Engineer: The target is a colicin D C-terminal domain-containing protein from Duganella: MNTGYRWMHFRMKRLQHTFRHARNFGVLGTSNKNTLAAFRRALLAHIASPHTTVLEGYYRNRPVTHFIDLRSGLNVMRGADGYYLSGWRLNERQFGCLLNSGRVGGAKS

The starting antibody Fv, numbered sequentially along its heavy (HC) and light (LC) chains, is: VH: QVQLQQSGTELKKPGASVKISCKATGYSFTEAIFEWIKQRPGHGLEWIGEIVIVNLKTNYNENFKGKATFTANTSSNTVYMQLSSLTSEDSAVYYCARFEWSDKRTYWGQGTLVTVSA VL: DIVMTQSQKFMSTSVGDRVSVTCKASQNVNNKLAWYQEKPGQSPKTLIYSATNRVSGVPDRFTGSASGTDFTLTITNVQSEDLAEYFCQQTNAFPYTFGGGTKLEIK

Backbone model:
């Protein structure tokens, strides 16, 4: 169904910090103006896609909206303030934790 | 491991409806995506749509919107597809299938034959 | 809709041979492609996921490969139990369409 929640804003510092995950979204090479723009576009395309599942949950006890692709494990998190927080391809344990409890990371680390 | 058991053969008249069940055993039901597929001779396999169990979100092939409706009973690990306003074109074998993240397989039920005739 | 084309409906081969089943997507599917095997009287089972990865338990004589929108399932050293229909499915965009299938006969 249509969700009006398939958009987010970016802080450049956050985008730069999380660029280490850019390969998960098909963005190759080192961080620069062009690859950061490509990474931002890929993250927006991911959350806009009807193939991602929208789940309200937590990242390290912070409330987030998860945008998870259930076939690939690729997840993007948006903070409660509407800003991009992070994203990467979840491993099997993280995937299970997300789907069964709504949580990625946190309490036991 | 994962087994999908579908309800049995259905004989229906035009204009009726039918509800096919698909009971799953094995892996976590909550992590599942269930798909429904139509098979008719000469038409190949048609994807009807999916139901995502974690949030019960449904995604339908446009060609089946208004025809098919998916539901789930999470306490019985069962998904359902209802087909409404049956016509002879709905006569087919219908499969449920389940994608399992942990092993990357899609598991298929045995199929349910639906026959619509006057 | 993304159209998945398997141009060969039937293929005939002999035990020990190599055979290739092809599947072409009408647009980029980002290698989100699976190959299924359906033996007579049995439900389909997954052979290959993500275009090139064998699921656990599938013999290594089954190989998936990809070049752009062209996908190939290659079976080497064909065995009599490989008598089946083989079909592809893309899961890149709704609806998740199937190829028309290729029936492999063993002489």
């Amino acid at each position: 169904m249509n969700t009006g929640y398939r958009w987010m804003h970016f802080r450049m510092k956050r985008l730069q910090h999380t660029f280490r995950h850019a390969r998960n979204f098909g963005v190759l090479g080192t961080s620069n103006k062009n690859t950061l723009a490509a990474f931002r576009r890929a993250l927006l395309a991911h959350i806009a896609s009807p193939h991602t599942t929208v789940l309200e949950g937590y990242y390290r006890n912070r409330p987030v909206t998860h945008f998870i692709d259930l076939r690939s494990g690729l997840n993007v998190m948006r903070g409660a303030d509407g800003y991009y927080l992070s994203g990467w391809r979840l491993n099997e344990r993280q995937f299970g934790c997300l789907l069964n409890s709504g949580r990625v990371g946190g309490a036991k680390s | 491991q994962v087994q999908l058991q579908q309800s049995g053969t259905e004989l229906k008249k035009p204009g009726a409806s039918v509800k096919i069940s698909c009971k799953a055993t094995g892996y976590s039901f909550t992590e599942a995506i269930f798909e429904w597929i139509k098979q008719r001779p000469g038409h190949g396999l048609e994807w009807i749509g999916e139901i995502v169990i974690v949030n019960l979100k449904t995604n339908y092939n446009e060609n089946f919107k208004g025809k098919a409706t998916f539901t789930a009973n999470t306490s019985s690990n069962t998904v359902y597809m209802q087909l409404s306003s049956l016509t002879s074109e709905d006569s087919a074998v219908y499969y449920c299938a389940r994608f399992e993240w942990s092993d990357k397989r899609t598991y298929w039920g045995q199929g349910t034959l639906v026959t619509v005739s006057a | 809709d993304i159209v998945m084309t398997q141009s060969q409906k039937f293929m005939s081969t002999s035990v020990g041979d190599r055979v290739s089943v092809t599947c072409k997507a009408s647009q980029n599917v980002n290698n989100k492609l699976a190959w299924y095997q359906e033996k007579p009287g049995q439900s389909p089972k997954t052979l290959i996921y993500s275009a090139t990865n064998r699921v656990s338990g599938v013999p290594d004589r089954f190989t998936g490969s990809a070049s752009g929108t062209d996908f190939t399932l290659t079976i080497t050293n064909v065995q009599s139990e490989d008598l089946a229909e083989y079909f592809c499915q893309q899961t890149n965009a709704f609806p998740y369409t199937f190829g028309g299938g290729t029936k492999l006969e063993i002489k």

Analyst: Every structure and binding effect here is a computational prediction, not a measurement.

Engineer: Would HC Phe34Met with HC Trp101Tyr disrupt binding?

Analyst: No, predicted binding improves, and the pair becomes the baseline. In CDR-H3, tyrosine keeps tryptophan's packing on target Arg71, Ser72, Gly73 and Phe95, gives up Glu92, and adds hydrogen bonds to the Ser72 and Leu90 backbone. HC Thr30 also gains a hydrogen bond to target Asn100. Neither residue at HC 34 makes steady contact, though this round cannot separate the replacements.

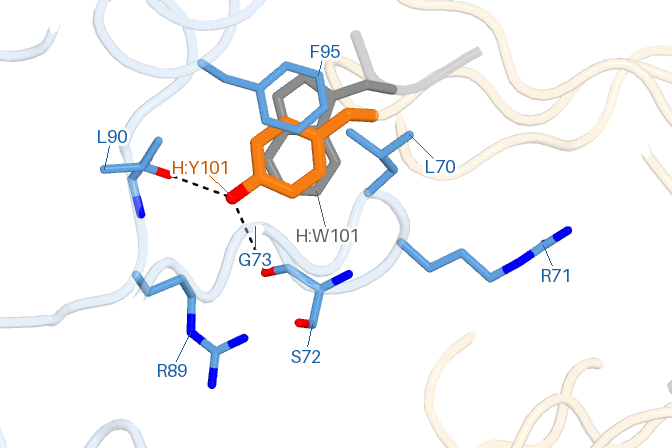
HC Trp101Tyr near target Arg71, Ser72, Leu90 and Phe95, with the old side chain gray, the new orange and the target blue. Only one of the repeated predictions is pictured each time, with dashes for its possible hydrogen bonds; the text follows the consensus of the predictions, so the two can differ.

Engineer: Would HC Val52Leu hurt how the binder sticks?

Analyst: No, it should help, and it joins the baseline. Both side chains rest against target Leu70 from CDR-H2, and the longer leucine may fit that hydrophobic neighbor better. HC Glu31 picks up target Gly96, while HC Thr30 loses its hydrogen bond.

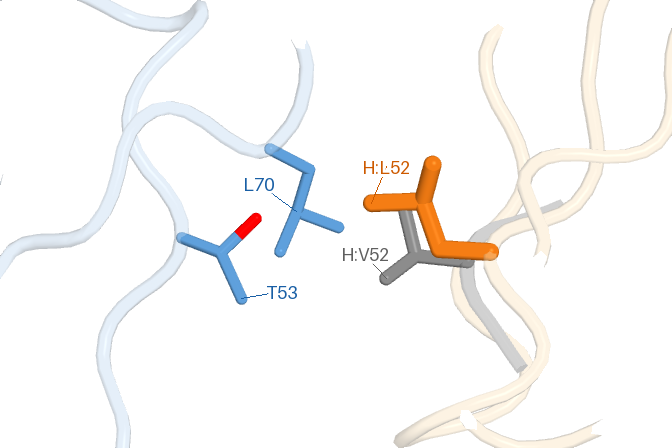
HC Val52Leu with target Thr53 and Leu70.

Engineer: How does HC Ile33Leu with HC Tyr101Gly and LC Tyr96Trp stack up against the baseline?

Analyst: Far behind in predicted binding, so it is dropped. All the original residues touch target Arg71, and LC Tyr96 also hydrogen-bonds to target His51. The variant has no reliable placement, so its contacts are unknown. Losing the HC 101 ring is a plausible cause, but unproven.

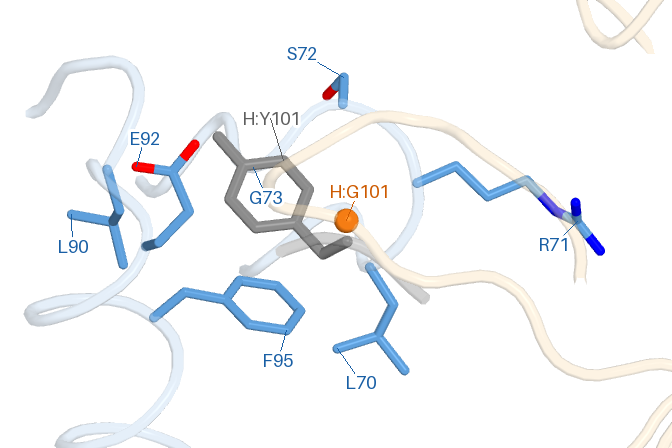
HC Tyr101Gly laid onto the earlier pose, near target Arg71, Ser72 and Phe95.

Engineer: If HC Ala32Ser were the only difference, would binding stay the same?

Analyst: Yes, it is predicted to stay about level, and the baseline keeps alanine. Neither side chain at this CDR-H1 position engages the target steadily.

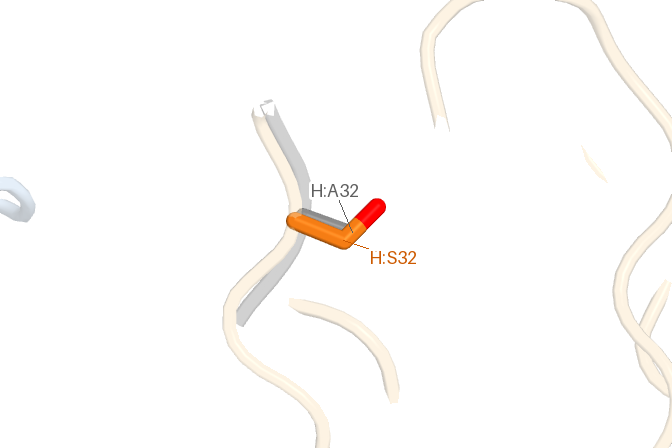
HC Ala32Ser, with no target residue close enough to draw.

Engineer: Should I worry that HC Thr30Ile, LC Val55Ile and LC Phe94Trp might wreck binding?

Analyst: No, together they should enhance it, and all enter the baseline. HC Ile30 packs against target Leu99 and Asn100, which threonine only grazes. LC Trp94 in CDR-L3 covers target Pro50 as well as His51, while LC 55 stays off the interface. The added nonpolar contact may outweigh the loss of LC Thr91's packing on target Arg71 and LC Asn92's backbone hydrogen bond to His51.

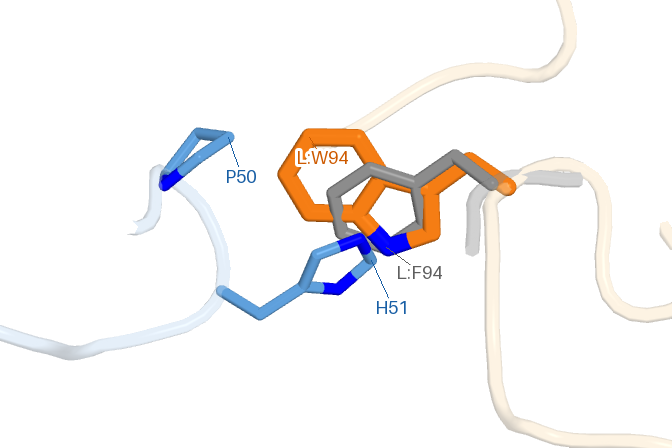
LC Phe94Trp with target Pro50 and His51.

Engineer: Explain what HC Asn55His, HC Phe99Ile and HC Ser102Leu do to binding.

Analyst: They sharply impair predicted binding and are discarded. The binder shifts, with HC His55 reaching target Leu55, Leu98 and Leu99, and HC Leu102 meeting Arg71 and Ser72 where serine touches Glu92. But HC Ile99 hardly reaches target Arg71, against which phenylalanine packs. Aromatic rings suit arginine's flat, charged end, so that loss may outweigh the new contacts.

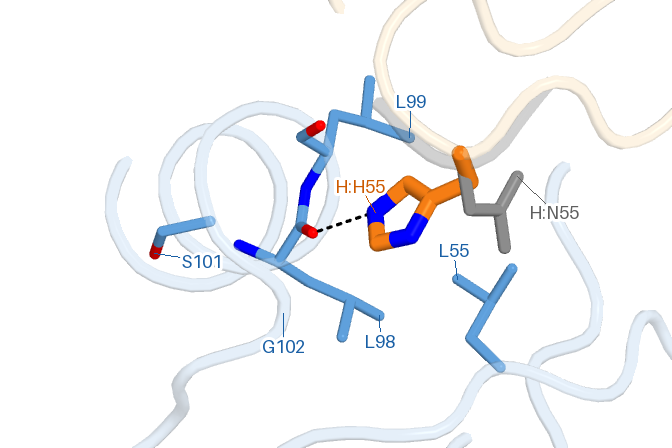
HC Asn55His near target Leu55, Leu98 and Leu99, with the old binder laid onto the new pose.

Engineer: Would HC Glu31Asp, HC Glu35Asp and HC Val54Leu disrupt binding?

Analyst: Yes, predicted binding weakens, so the baseline stands. HC Asp35 keeps the salt bridge to target Arg71. The shorter HC Asp31 retains target Leu99 but loses Phe95, Gly96 and the hydrogen bond to Asn100, and HC Leu54 loses Leu99. A looser hold on that target helix may explain the decline.

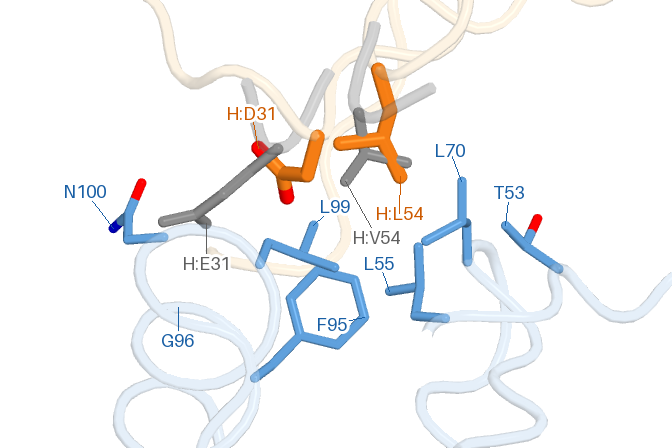
HC Glu31Asp and HC Val54Leu near target Leu55, Phe95, Leu99 and Asn100.

Engineer: Would HC Ile33Arg, HC Tyr101Leu and HC Ser102Asn hurt?

Analyst: Yes, they are predicted to hurt badly, and none is kept. HC Arg33 still lies against target Leu70 and Arg71, but brings like charges together, perhaps explaining why HC Glu35 and Glu50 lose their salt bridges to Arg71. HC Leu101 lacks tyrosine's hydrogen bonds, and a new backbone hydrogen bond between HC Asn102 and target Arg71 apparently cannot compensate.

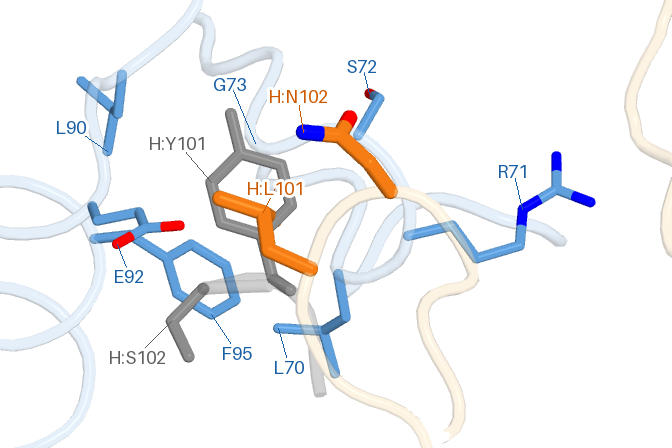
HC Tyr101Leu and HC Ser102Asn near target Arg71, Ser72, Glu92 and Phe95.

Engineer: How does HC Glu31Leu with HC Phe99Ala compare with the baseline?

Analyst: It falls far behind in the predictions and is set aside. HC Leu31 touches only target Leu99 and has no polar tip to bond with Asn100. HC Ala99 leaves little contact with target Arg71. Either loss could matter.

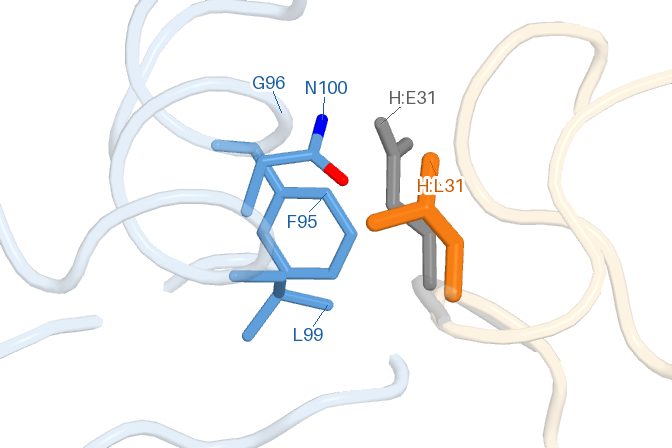
HC Glu31Leu with target Phe95, Gly96, Leu99 and Asn100.

Engineer: With only HC Glu31Ile and HC Tyr101Gln changed, would binding stay the same?

Analyst: No, it is expected to fall steeply, so the baseline holds. HC Ile31 loses steady contact with the target helix. HC Gln101 keeps tyrosine's packing partners and the hydrogen bond to target Ser72, but lacks the ring and the bond to Leu90. Both replacements may contribute.

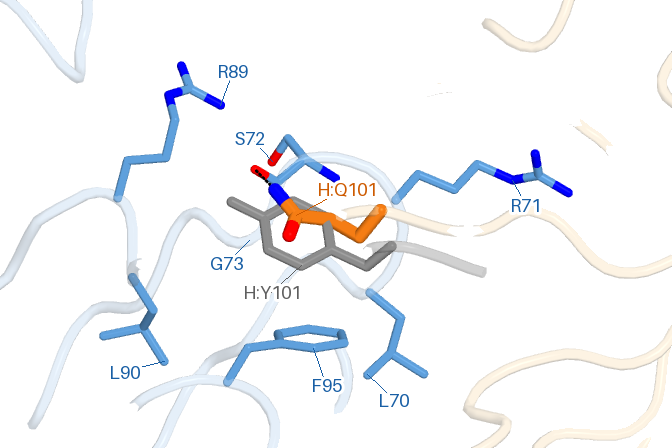
HC Tyr101Gln near target Arg71, Ser72, Leu90 and Phe95.

Engineer: Should I be worried about HC Ile30Leu with HC Glu35Gln?

Analyst: Yes, binding is predicted to worsen, and neither stays. Leucine branches differently from isoleucine and only brushes target Leu99 and Asn100. Neutral HC Gln35 turns the salt bridge with target Arg71 into a hydrogen bond. Shape and charge are both plausible causes.

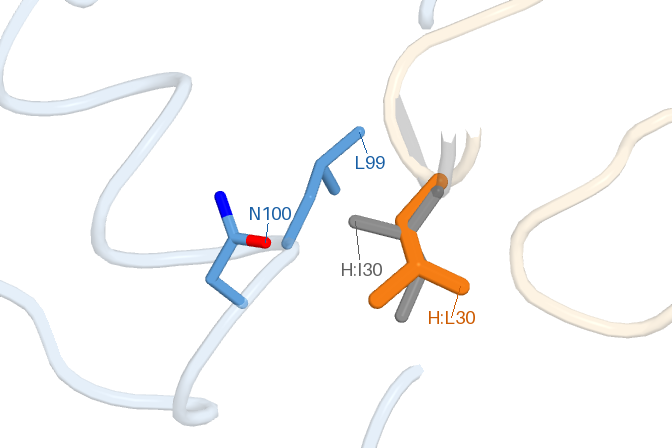
HC Ile30Leu with target Leu99 and Asn100.

Engineer: What do HC Ile30Val and HC Tyr101Glu do to binding?

Analyst: They greatly impair it in the model, and are dropped. The binder sits differently, with HC Val30 skimming target Tyr58 and HC Glu101 skimming Asn61, Arg62 and Ser109. Their usual contacts are gone, suggesting that an acid is a poor substitute for the ring even near target Arg71, though valine may share the blame.

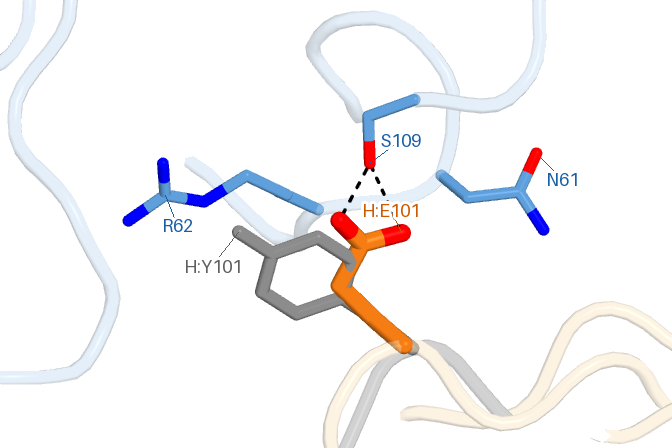
HC Tyr101Glu near target Asn61, Arg62 and Ser109, with the old binder laid onto the new pose.

Engineer: Would HC Tyr101Trp alone disrupt binding?

Analyst: Yes, predicted binding declines, so tyrosine stays. Tryptophan spreads onto target Asn91 and Glu92 and still bonds to Ser72, but loses the hydrogen bond to Leu90's backbone. HC Ser28 and Glu31 also lose theirs to target Asn100. This isolated reversal supports tyrosine's part in the first round's gain: its hydroxyl seems worth more than extra bulk.

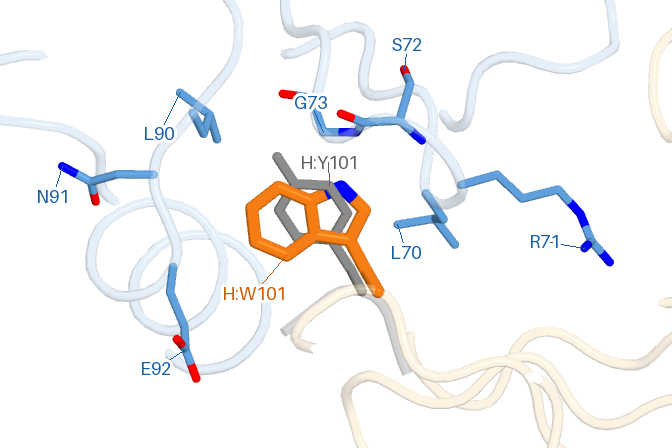
HC Tyr101Trp near target Arg71, Ser72, Leu90, Asn91 and Glu92.

Engineer: Would HC Leu52Phe with HC Tyr101Val hurt binding?

Analyst: Yes, a large loss is predicted, and the baseline is unchanged. HC Phe52 still meets target Leu70. The small HC Val101 keeps only target Arg71 and Phe95, without tyrosine's hydrogen bonds, and CDR-H1 lets go of target Asn100. Valine looks the likelier cause, but is not isolated.

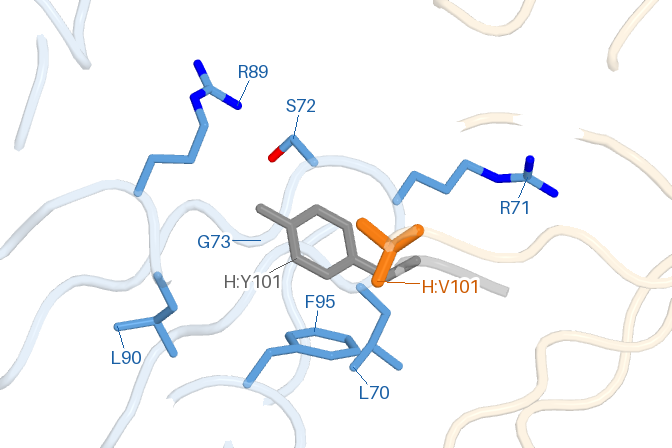
HC Tyr101Val near target Arg71, Ser72, Leu90 and Phe95.

Engineer: How does LC Asn92Phe stack up?

Analyst: Roughly level in predicted binding, so asparagine stays. Either side chain only grazes target His51. LC Lys32 gains a salt bridge to target Asp69, with no evident benefit.

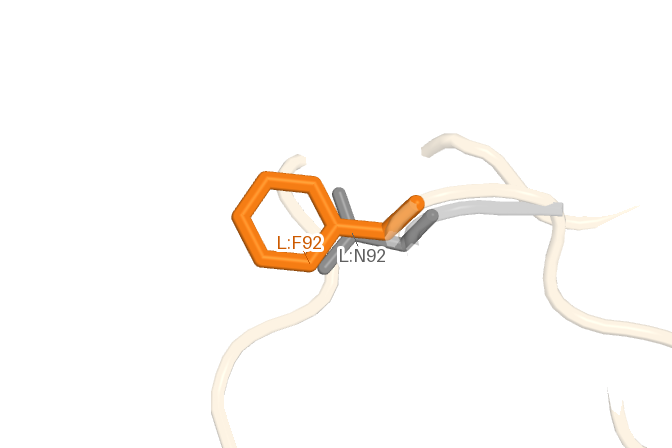
LC Asn92Phe, with no target residue close enough to draw.

Engineer: Which design is best overall?

Analyst: The one carrying HC Thr30Ile, Phe34Met, Val52Leu and Trp101Tyr with LC Val55Ile and Phe94Trp. It has a confidently modelled interface and far better predicted binding than the start: VH: QVQLQQSGTELKKPGASVKISCKATGYSFIEAIMEWIKQRPGHGLEWIGEILIVNLKTNYNENFKGKATFTANTSSNTVYMQLSSLTSEDSAVYYCARFEYSDKRTYWGQGTLVTVSA VL: DIVMTQSQKFMSTSVGDRVSVTCKASQNVNNKLAWYQEKPGQSPKTLIYSATNRISGVPDRFTGSASGTDFTLTITNVQSEDLAEYFCQQTNAWPYTFGGGTKLEIK

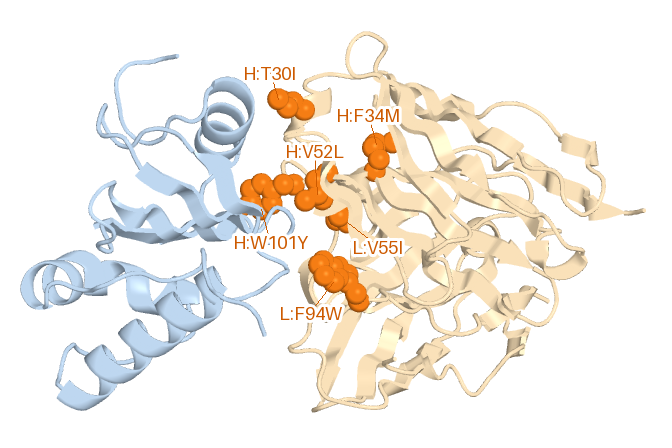
The final complex, with the target pale blue, the binder pale orange and side chains that differ from the start as orange spheres.

Engineer: What does this target want from a binder?

Analyst: The predictions favor surrounding target Arg71 with acids at HC 35 and 50, aromatic rings at HC 99 and LC 96, and isoleucine at HC 33. They favor tyrosine at HC 101, where it both packs and bonds to the target's Ser72 and Leu90 backbone.

Along the target helix from Phe95 to Asn100, they favor isoleucine at HC 30, a long polar glutamate at HC 31 and valine at HC 54. Leucine at HC 52 suits target Leu70, and tryptophan at LC 94 covers target Pro50 and His51.

They argue against replacing HC Tyr101 or Glu31, removing the ring at HC 99, neutralizing HC Glu35 or placing positive charge beside target Arg71. Most of those warnings come from combined replacements; only tyrosine's advantage over tryptophan at HC 101 is isolated.